# Side-chain swaps in a nanobody against head decoration protein

The target was head decoration protein: MAYFEQVNGVAADYLLGGGGVPVLTQNVKVVAGDYKRGQVLENNSGTFQKIASGKPAGIVVSDTTATTDHNVLTVYISGRFNREVLVVDQAYKINDHEADFKDAHLFLTSIK

The starting nanobody, numbered sequentially rather than by an antibody scheme, was: EVQLVESGGGLVQPGRSLTLSCAASGFTVDSPLMGWYRQAPGKQRELVAAILRDVTVYADSVKGRFTISRDNAKNSIYLQMNSLRPEDTALYYCAAYVPTSDGYKEYWGQGTQVTVSS

This is the structural model for those sequences.
Amino acid sequence: MAYFEQVNGVAADYLLGGGGVPVLTQNVKVVAGDYKRGQVLENNSGTFQKIASGKPAGIVVSDTTATTDHNVLTVYISGRFNREVLVVDQAYKINDHEADFKDAHLFLTSIK
Amino acid sequence: EVQLVESGGGLVQPGRSLTLSCAASGFTVDSPLMGWYRQAPGKQRELVAAILRDVTVYADSVKGRFTISRDNAKNSIYLQMNSLRPEDTALYYCAAYVPTSDGYKEYWGQGTQVTVSS
């Protein structure tokens, strides 16, 4: 299931960095785990997981716990996102991967 | 040089159908986020439908009546509009969001008028 999200002014948690690019979502299969809104995911052969060495493929829409029996959650697949509120492992340096985010249509902005 | 050229608008009666076309040049339509927008007089421009790879989305006001599609061989996207209503009357624009070295670039066509009236 896919839909778009209308961006109306300032988002409360500042994840969405503004309008201009349609914000599309998709339901994706994920490995079991706890996911926070803003978590950056990679696609590992059709199953999404928290980004490590792969390319960004989606950003988690809502805090969700996935299990082996309930392994689907919604991710953003396009939009403008403030880099300061994205959730990644400490070793992952978002600014070193900006070209990959652009290719994924997950365009990075800054709160300043 | 990027161009988007819309066609297929016109005057139609309520309940009828139209197909809008957007021919692209200067990039291939297979990868960028593309969409159809419309603007009625006195209103803000609104997204009607968008396509990114195999994912399509629609405004609630057109779900079940409009279909966006892509034809890579003709380097074009389309909007099939069925069961047209007077409130669908607007100038319809094709847009593309193409990644660049600095971010992305928005490209817009000149628009094609759709008028739904008795």

Every structure and outcome here came from computational prediction and assessment of the interface, not from measurement.

## P99L

The first mutant put leucine in place of the binder's Pro99, in CDR3, and predicted affinity was far lower. Proline had nestled against the target's Lys102, His105 and Phe107, whereas leucine only grazed Asp103. The backbones of binder Leu33 and Tyr97 also lost their hydrogen bonds to target His105. Proline's ring restricts the backbone, so it may have held the loop in a shape that suited this surface.

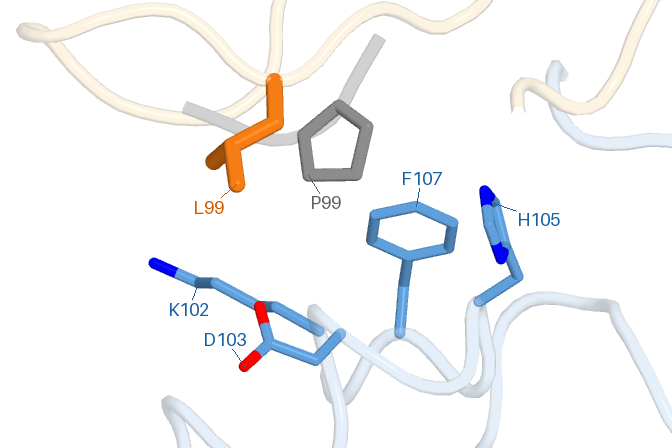
P99L beside target Lys102, Asp103, His105 and Phe107, with the old side chain in gray, the new one in orange and target residues in blue. Each close-up shows one of several predicted models, with close polar atoms joined by dashes; some don't hold up in repeat predictions, and the text doesn't count them.

## Y97L

With the starting design still the template, leucine replaced Tyr97 in CDR3. This too was predicted to weaken binding greatly. Tyrosine had lain against target Val21 and Pro22, with its backbone hydrogen-bonded to His105. Leucine kept only Val21, and binder Leu33 and Val57 lost some packing as well. A branched side chain apparently could not stand in for a flat ring against this target loop.

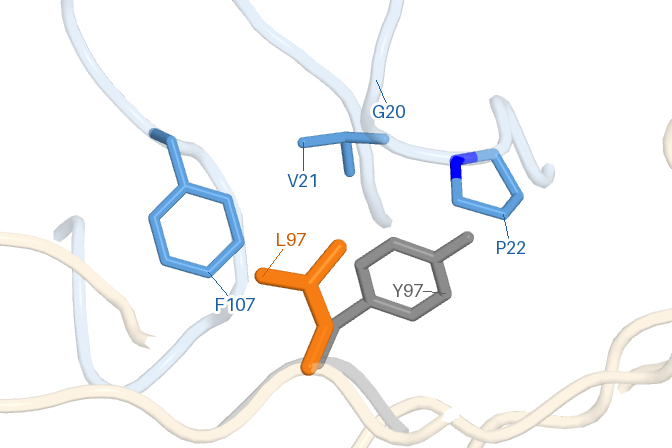
Y97L with target Gly20, Val21, Pro22 and Phe107.

## P99S

Serine at binder position 99 gave a lower predicted affinity than the template, though the drop was smaller than with leucine. It merely brushed target Lys102 and Asp103, giving up proline's packing on Lys102, His105 and Phe107. A small polar side chain was perhaps easier to accommodate than leucine, but it offered neither proline's rigidity nor its nonpolar surface.

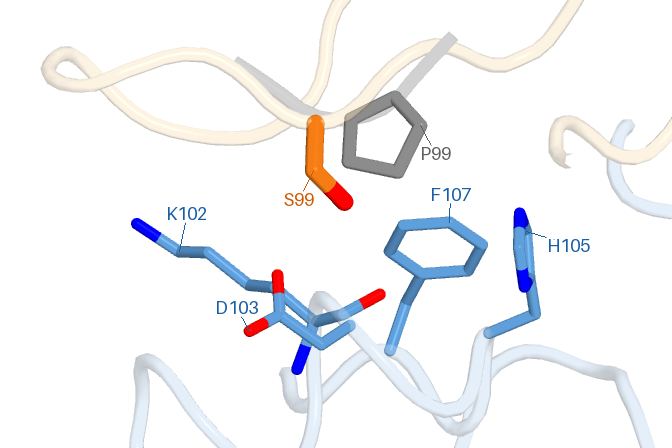
P99S with target Lys102, Asp103, His105 and Phe107.

## V57Q

Over in CDR2, swapping Val57 for glutamine was predicted to strengthen binding. Valine had touched target Ala2, Tyr3, Phe4 and Leu24. Glutamine kept Phe4 and Leu24 and added a hydrogen bond to the backbone of Thr25, in a target strand. Its longer, amide-tipped side chain could make a bond that valine could not, which plausibly outweighed the lost packing. This mutant became the template.

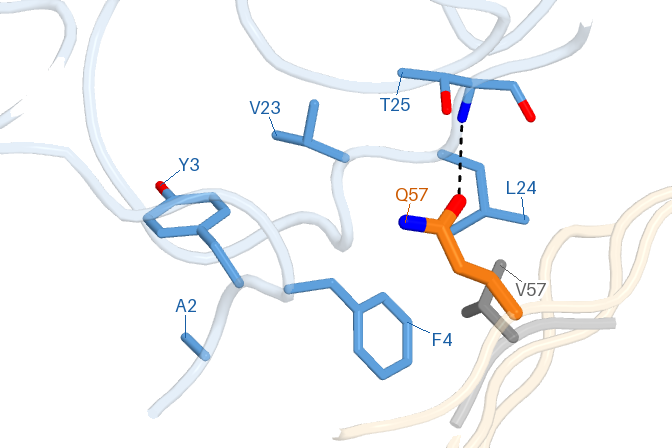
V57Q with target Ala2, Tyr3, Phe4, Val23, Leu24 and Thr25.

## A59L

Leucine in place of Ala59, also in CDR2, left predicted affinity about the same. Alanine had only skimmed target Phe4, and leucine found no lasting contact, although binder Tyr97 gained a hydrogen bond to the backbone of target Gly20. The extra bulk seemed to have nothing to rest on, and the swap was not kept.

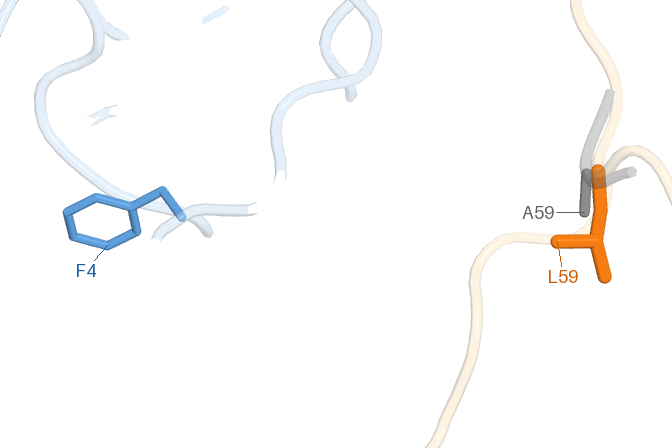
A59L with target Phe4.

## R53F

Predicted affinity fell when Arg53 of CDR2 became phenylalanine. Arginine had lightly touched target Ile77, Ala104 and His105, and the aromatic ring made no stable contact at all. Packing shifted elsewhere, and binder Tyr97 lost its backbone hydrogen bond to target His105, so the cost may have been indirect.

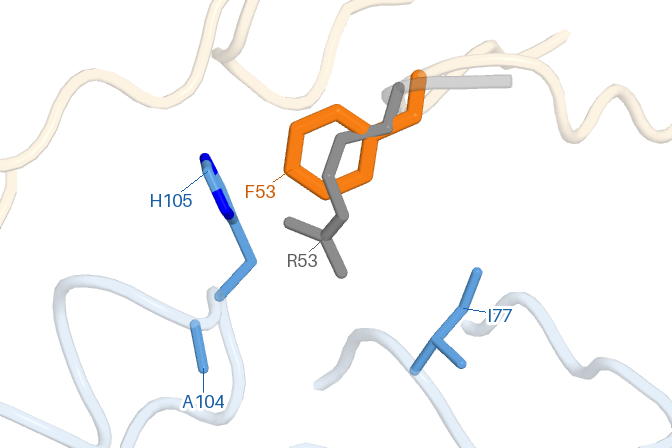
R53F with target Ile77, Ala104 and His105.

## L52T

The next mutant carried threonine instead of Leu52 in CDR2, and its predicted affinity was much lower. Leucine had packed against target Ile77 and His105. The mutant could not be placed on the target with confidence, so its contacts were unknown. One reasonable guess was that the shorter, more polar threonine failed to cover that patch.

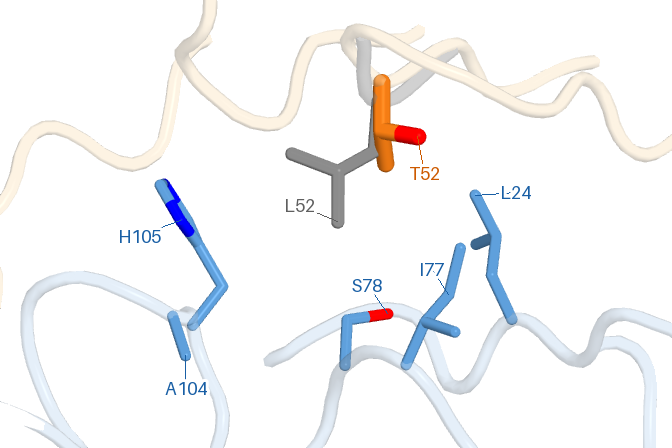
L52T laid onto the template's pose, with target Leu24, Ile77, Ser78, Ala104 and His105.

## P99W

Back in CDR3, tryptophan at position 99 was predicted to weaken binding sharply. In this template proline sat against target Lys102 and His105, and tryptophan retained only Lys102. Binder Tyr97 lost its hydrogen bond to target His105, while binder Gln57 and Tyr104 came away from target Phe4 and Val21, respectively. Small, medium and large replacements had all fallen short, suggesting that proline's particular shape mattered.

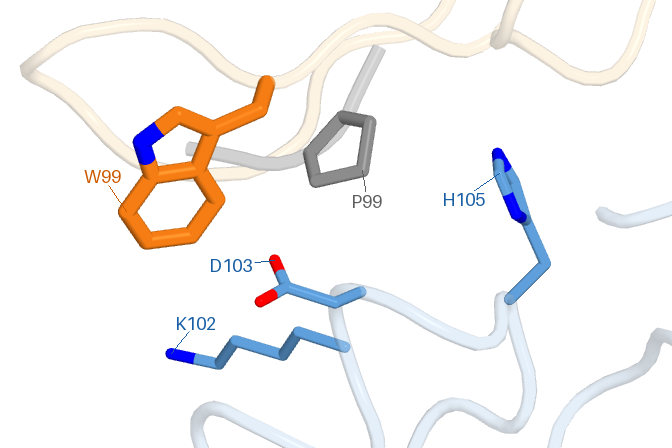
P99W with target Lys102, Asp103 and His105.

## Y104F

Changing the binder's Tyr104 to phenylalanine removed just a hydroxyl from CDR3, and predicted affinity was lower. Tyrosine had rested on target Val21 and Phe107. Phenylalanine kept both and also touched Arg80, so the contacts did not explain the decline.

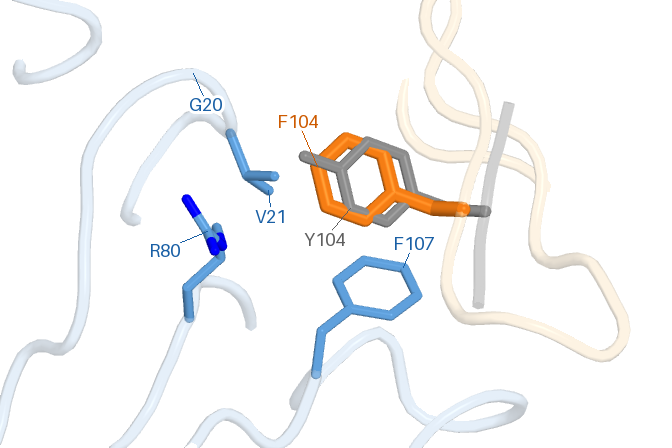
Y104F with target Gly20, Val21, Arg80 and Phe107.

## D102V

Valine for the binder's Asp102, in CDR3, made no appreciable difference to predicted affinity. Aspartate had been in only glancing contact with target Lys102, and valine had no consistent partner. Opposite charges near each other can look important, but this pair apparently contributed little. The template kept its aspartate.

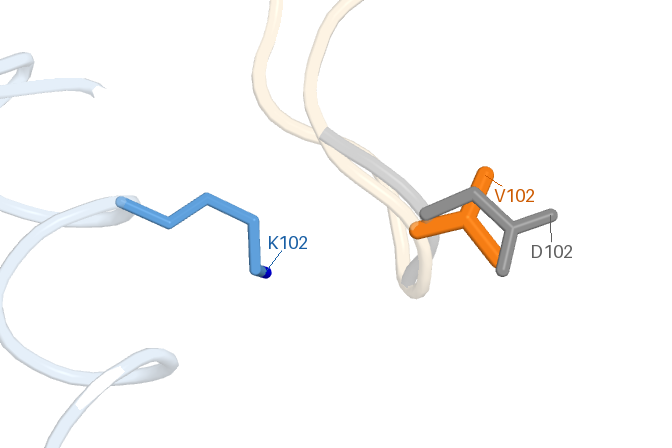
D102V with target Lys102.

## P32N

In CDR1, asparagine replaced Pro32, and predicted affinity was higher. Proline had hardly reached target His105, whereas asparagine formed a hydrogen bond with it. An amide can donate or accept such a bond, which makes it a natural partner for histidine. With no other contact changing, that bond was the likely source of the gain. The template now carried P32N+V57Q.

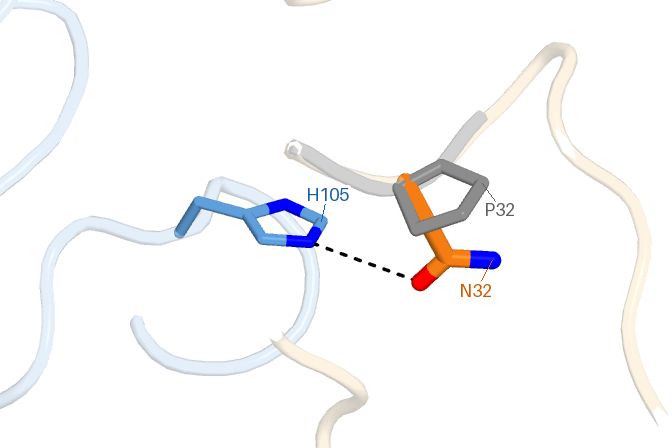
P32N with target His105.

## Y58Q

Against this new template, glutamine in place of CDR2's Tyr58 was predicted to leave binding essentially unchanged. Tyrosine had just brushed target Phe4, and glutamine made no persistent contact. Like its neighbor at position 59, this residue seemed to lie at the margin of the interface, and the swap was not carried forward.

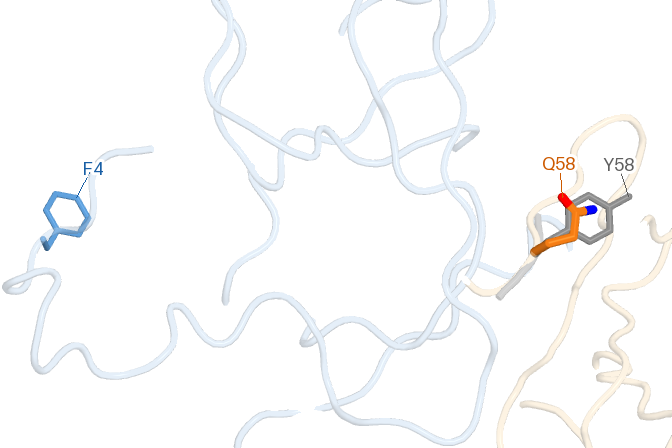
Y58Q with target Phe4.

## D102R

Reversing the charge at binder position 102, from aspartate to arginine, also left predicted affinity about level. Either side chain made only faint contact with target Lys102. Negative, nonpolar and positive residues had now fared alike here, which argued against an important charge interaction. The template stayed as it was.

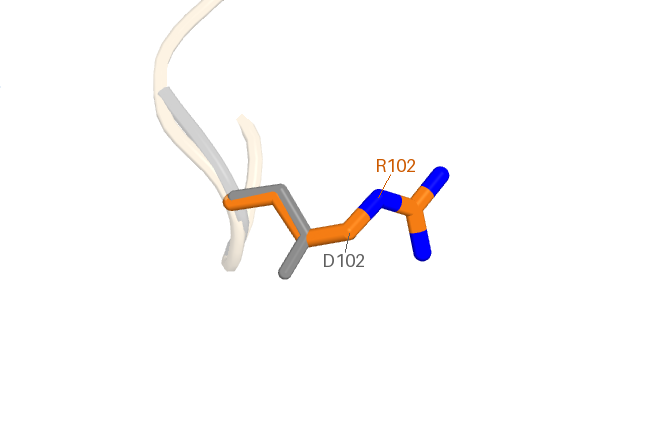
D102R, with no target residue close enough to be drawn.

## Y104D

Aspartate in place of the binder's Tyr104 lowered predicted affinity by a large margin. Tyrosine had packed against target Val21, Arg80 and Phe107 in this template. Aspartate formed a salt bridge with Arg80 and still touched Phe107, but lost Val21. Farther away, binder Ala50 left target Leu24, and binder Gln57 lost its hydrogen bond to target Thr25. The salt bridge evidently did not compensate, perhaps because stripping water from a charge beside nonpolar residues is costly.

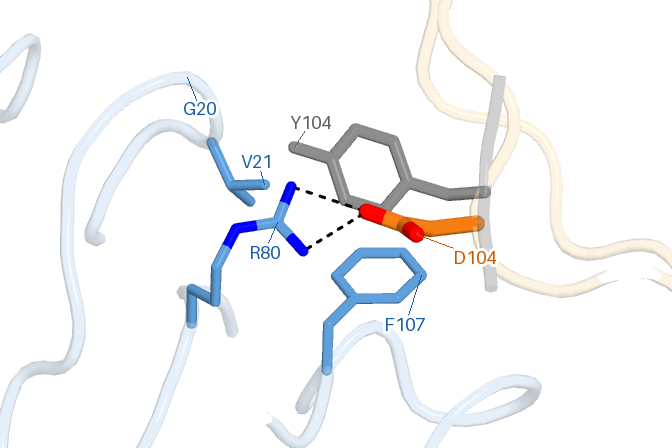
Y104D with target Gly20, Val21, Arg80 and Phe107.

## V55A

Trimming Val55 of CDR2 to alanine was predicted to weaken binding. Valine had leaned on target Gln26 and Ile77, while alanine only skimmed those residues, along with Leu24 and Thr25. The hydrogen bond from binder Gln57 to the backbone of target Thr25 also disappeared. Valine's bulk may both have filled space against the target's strands and steadied the nearby glutamine.

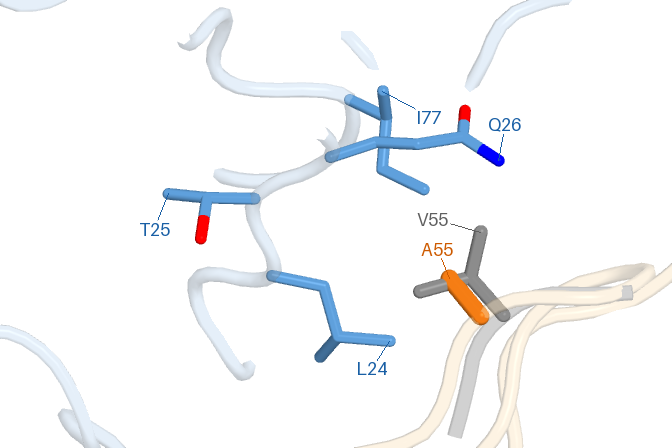
V55A with target Leu24, Thr25, Gln26 and Ile77.

## Y104A

With alanine at binder position 104, predicted affinity was lower than the template's. Alanine stayed in touch with target Phe107 but fell short of Val21 and Arg80, which tyrosine had covered. The penalty was milder than with aspartate, consistent with an added cost for negative charge. Lost packing could not be the whole story at this position, however, since phenylalanine had kept the ring and still done worse than tyrosine.

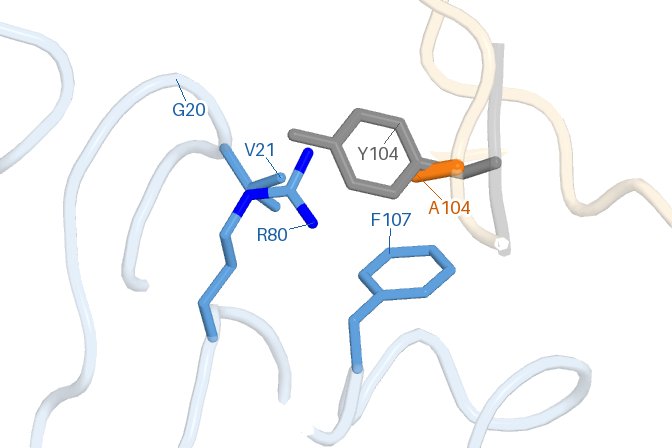
Y104A with target Gly20, Val21, Arg80 and Phe107.

## Y97F

Swapping the binder's Tyr97 for phenylalanine gave about the same predicted affinity. Phenylalanine preserved both the packing on target Val21 and Pro22 and the backbone hydrogen bond to His105. Set beside the large loss with leucine, this suggested that the ring mattered here and the hydroxyl was dispensable. The template retained tyrosine.

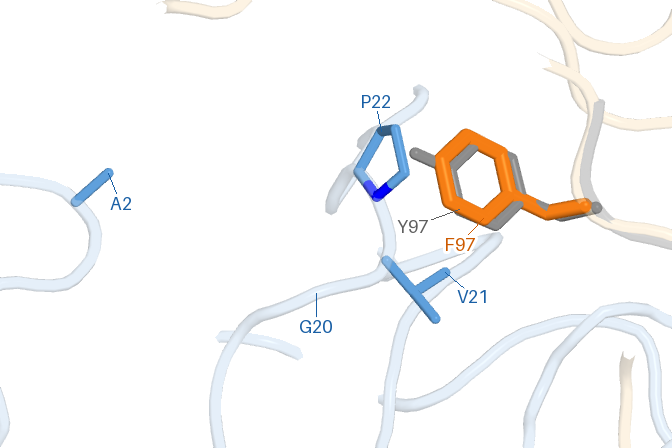
Y97F with target Ala2, Gly20, Val21 and Pro22.

## The resulting design

The best design overall was P32N+V57Q. Its predicted affinity was far higher than that of the starting nanobody, and its interface was modelled with confidence.

Its sequence was: EVQLVESGGGLVQPGRSLTLSCAASGFTVDSNLMGWYRQAPGKQRELVAAILRDVTQYADSVKGRFTISRDNAKNSIYLQMNSLRPEDTALYYCAAYVPTSDGYKEYWGQGTQVTVSS

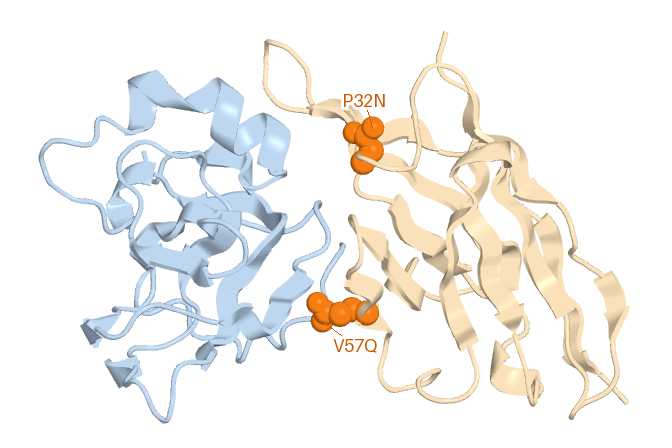
The whole final complex, with the target in pale blue, the binder in pale orange and the side chains changed by P32N+V57Q as orange spheres.

## What the predictions favored

The predictions favored a binder that surrounded target His105 with both packing and hydrogen bonds. On the binder, Leu33, Leu52 and Pro99 supplied the packing, while Asn32 and the backbones of Leu33 and Tyr97 supplied the bonds. Along the target's strands, they favored nonpolar bulk at binder positions 52 and 55, against target Ile77, and glutamine at binder position 57 to reach the backbone of target Thr25.

In CDR3, the preference was for an aromatic ring at 97 against target Val21 and Pro22, proline at 99, and tyrosine at 104 against target Val21, Arg80 and Phe107. Binder Leu47 and Ala50 added packing around target Phe4 and Pro22, and the backbones of binder Thr100 and Ser101 bonded to target Lys102, though these binder positions, like Leu33, were never varied.

The swaps to avoid, by these predictions, were those that replaced the binder's Pro99 or Tyr104, shortened Leu52 or Val55, removed the ring at 97 or put phenylalanine in place of Arg53. Aspartate at 104 was especially costly despite its salt bridge. Binder positions 58, 59 and 102 tolerated the swaps tried but gained nothing from them. Both predicted gains came from placing an amide side chain within reach of a hydrogen-bonding partner on the target.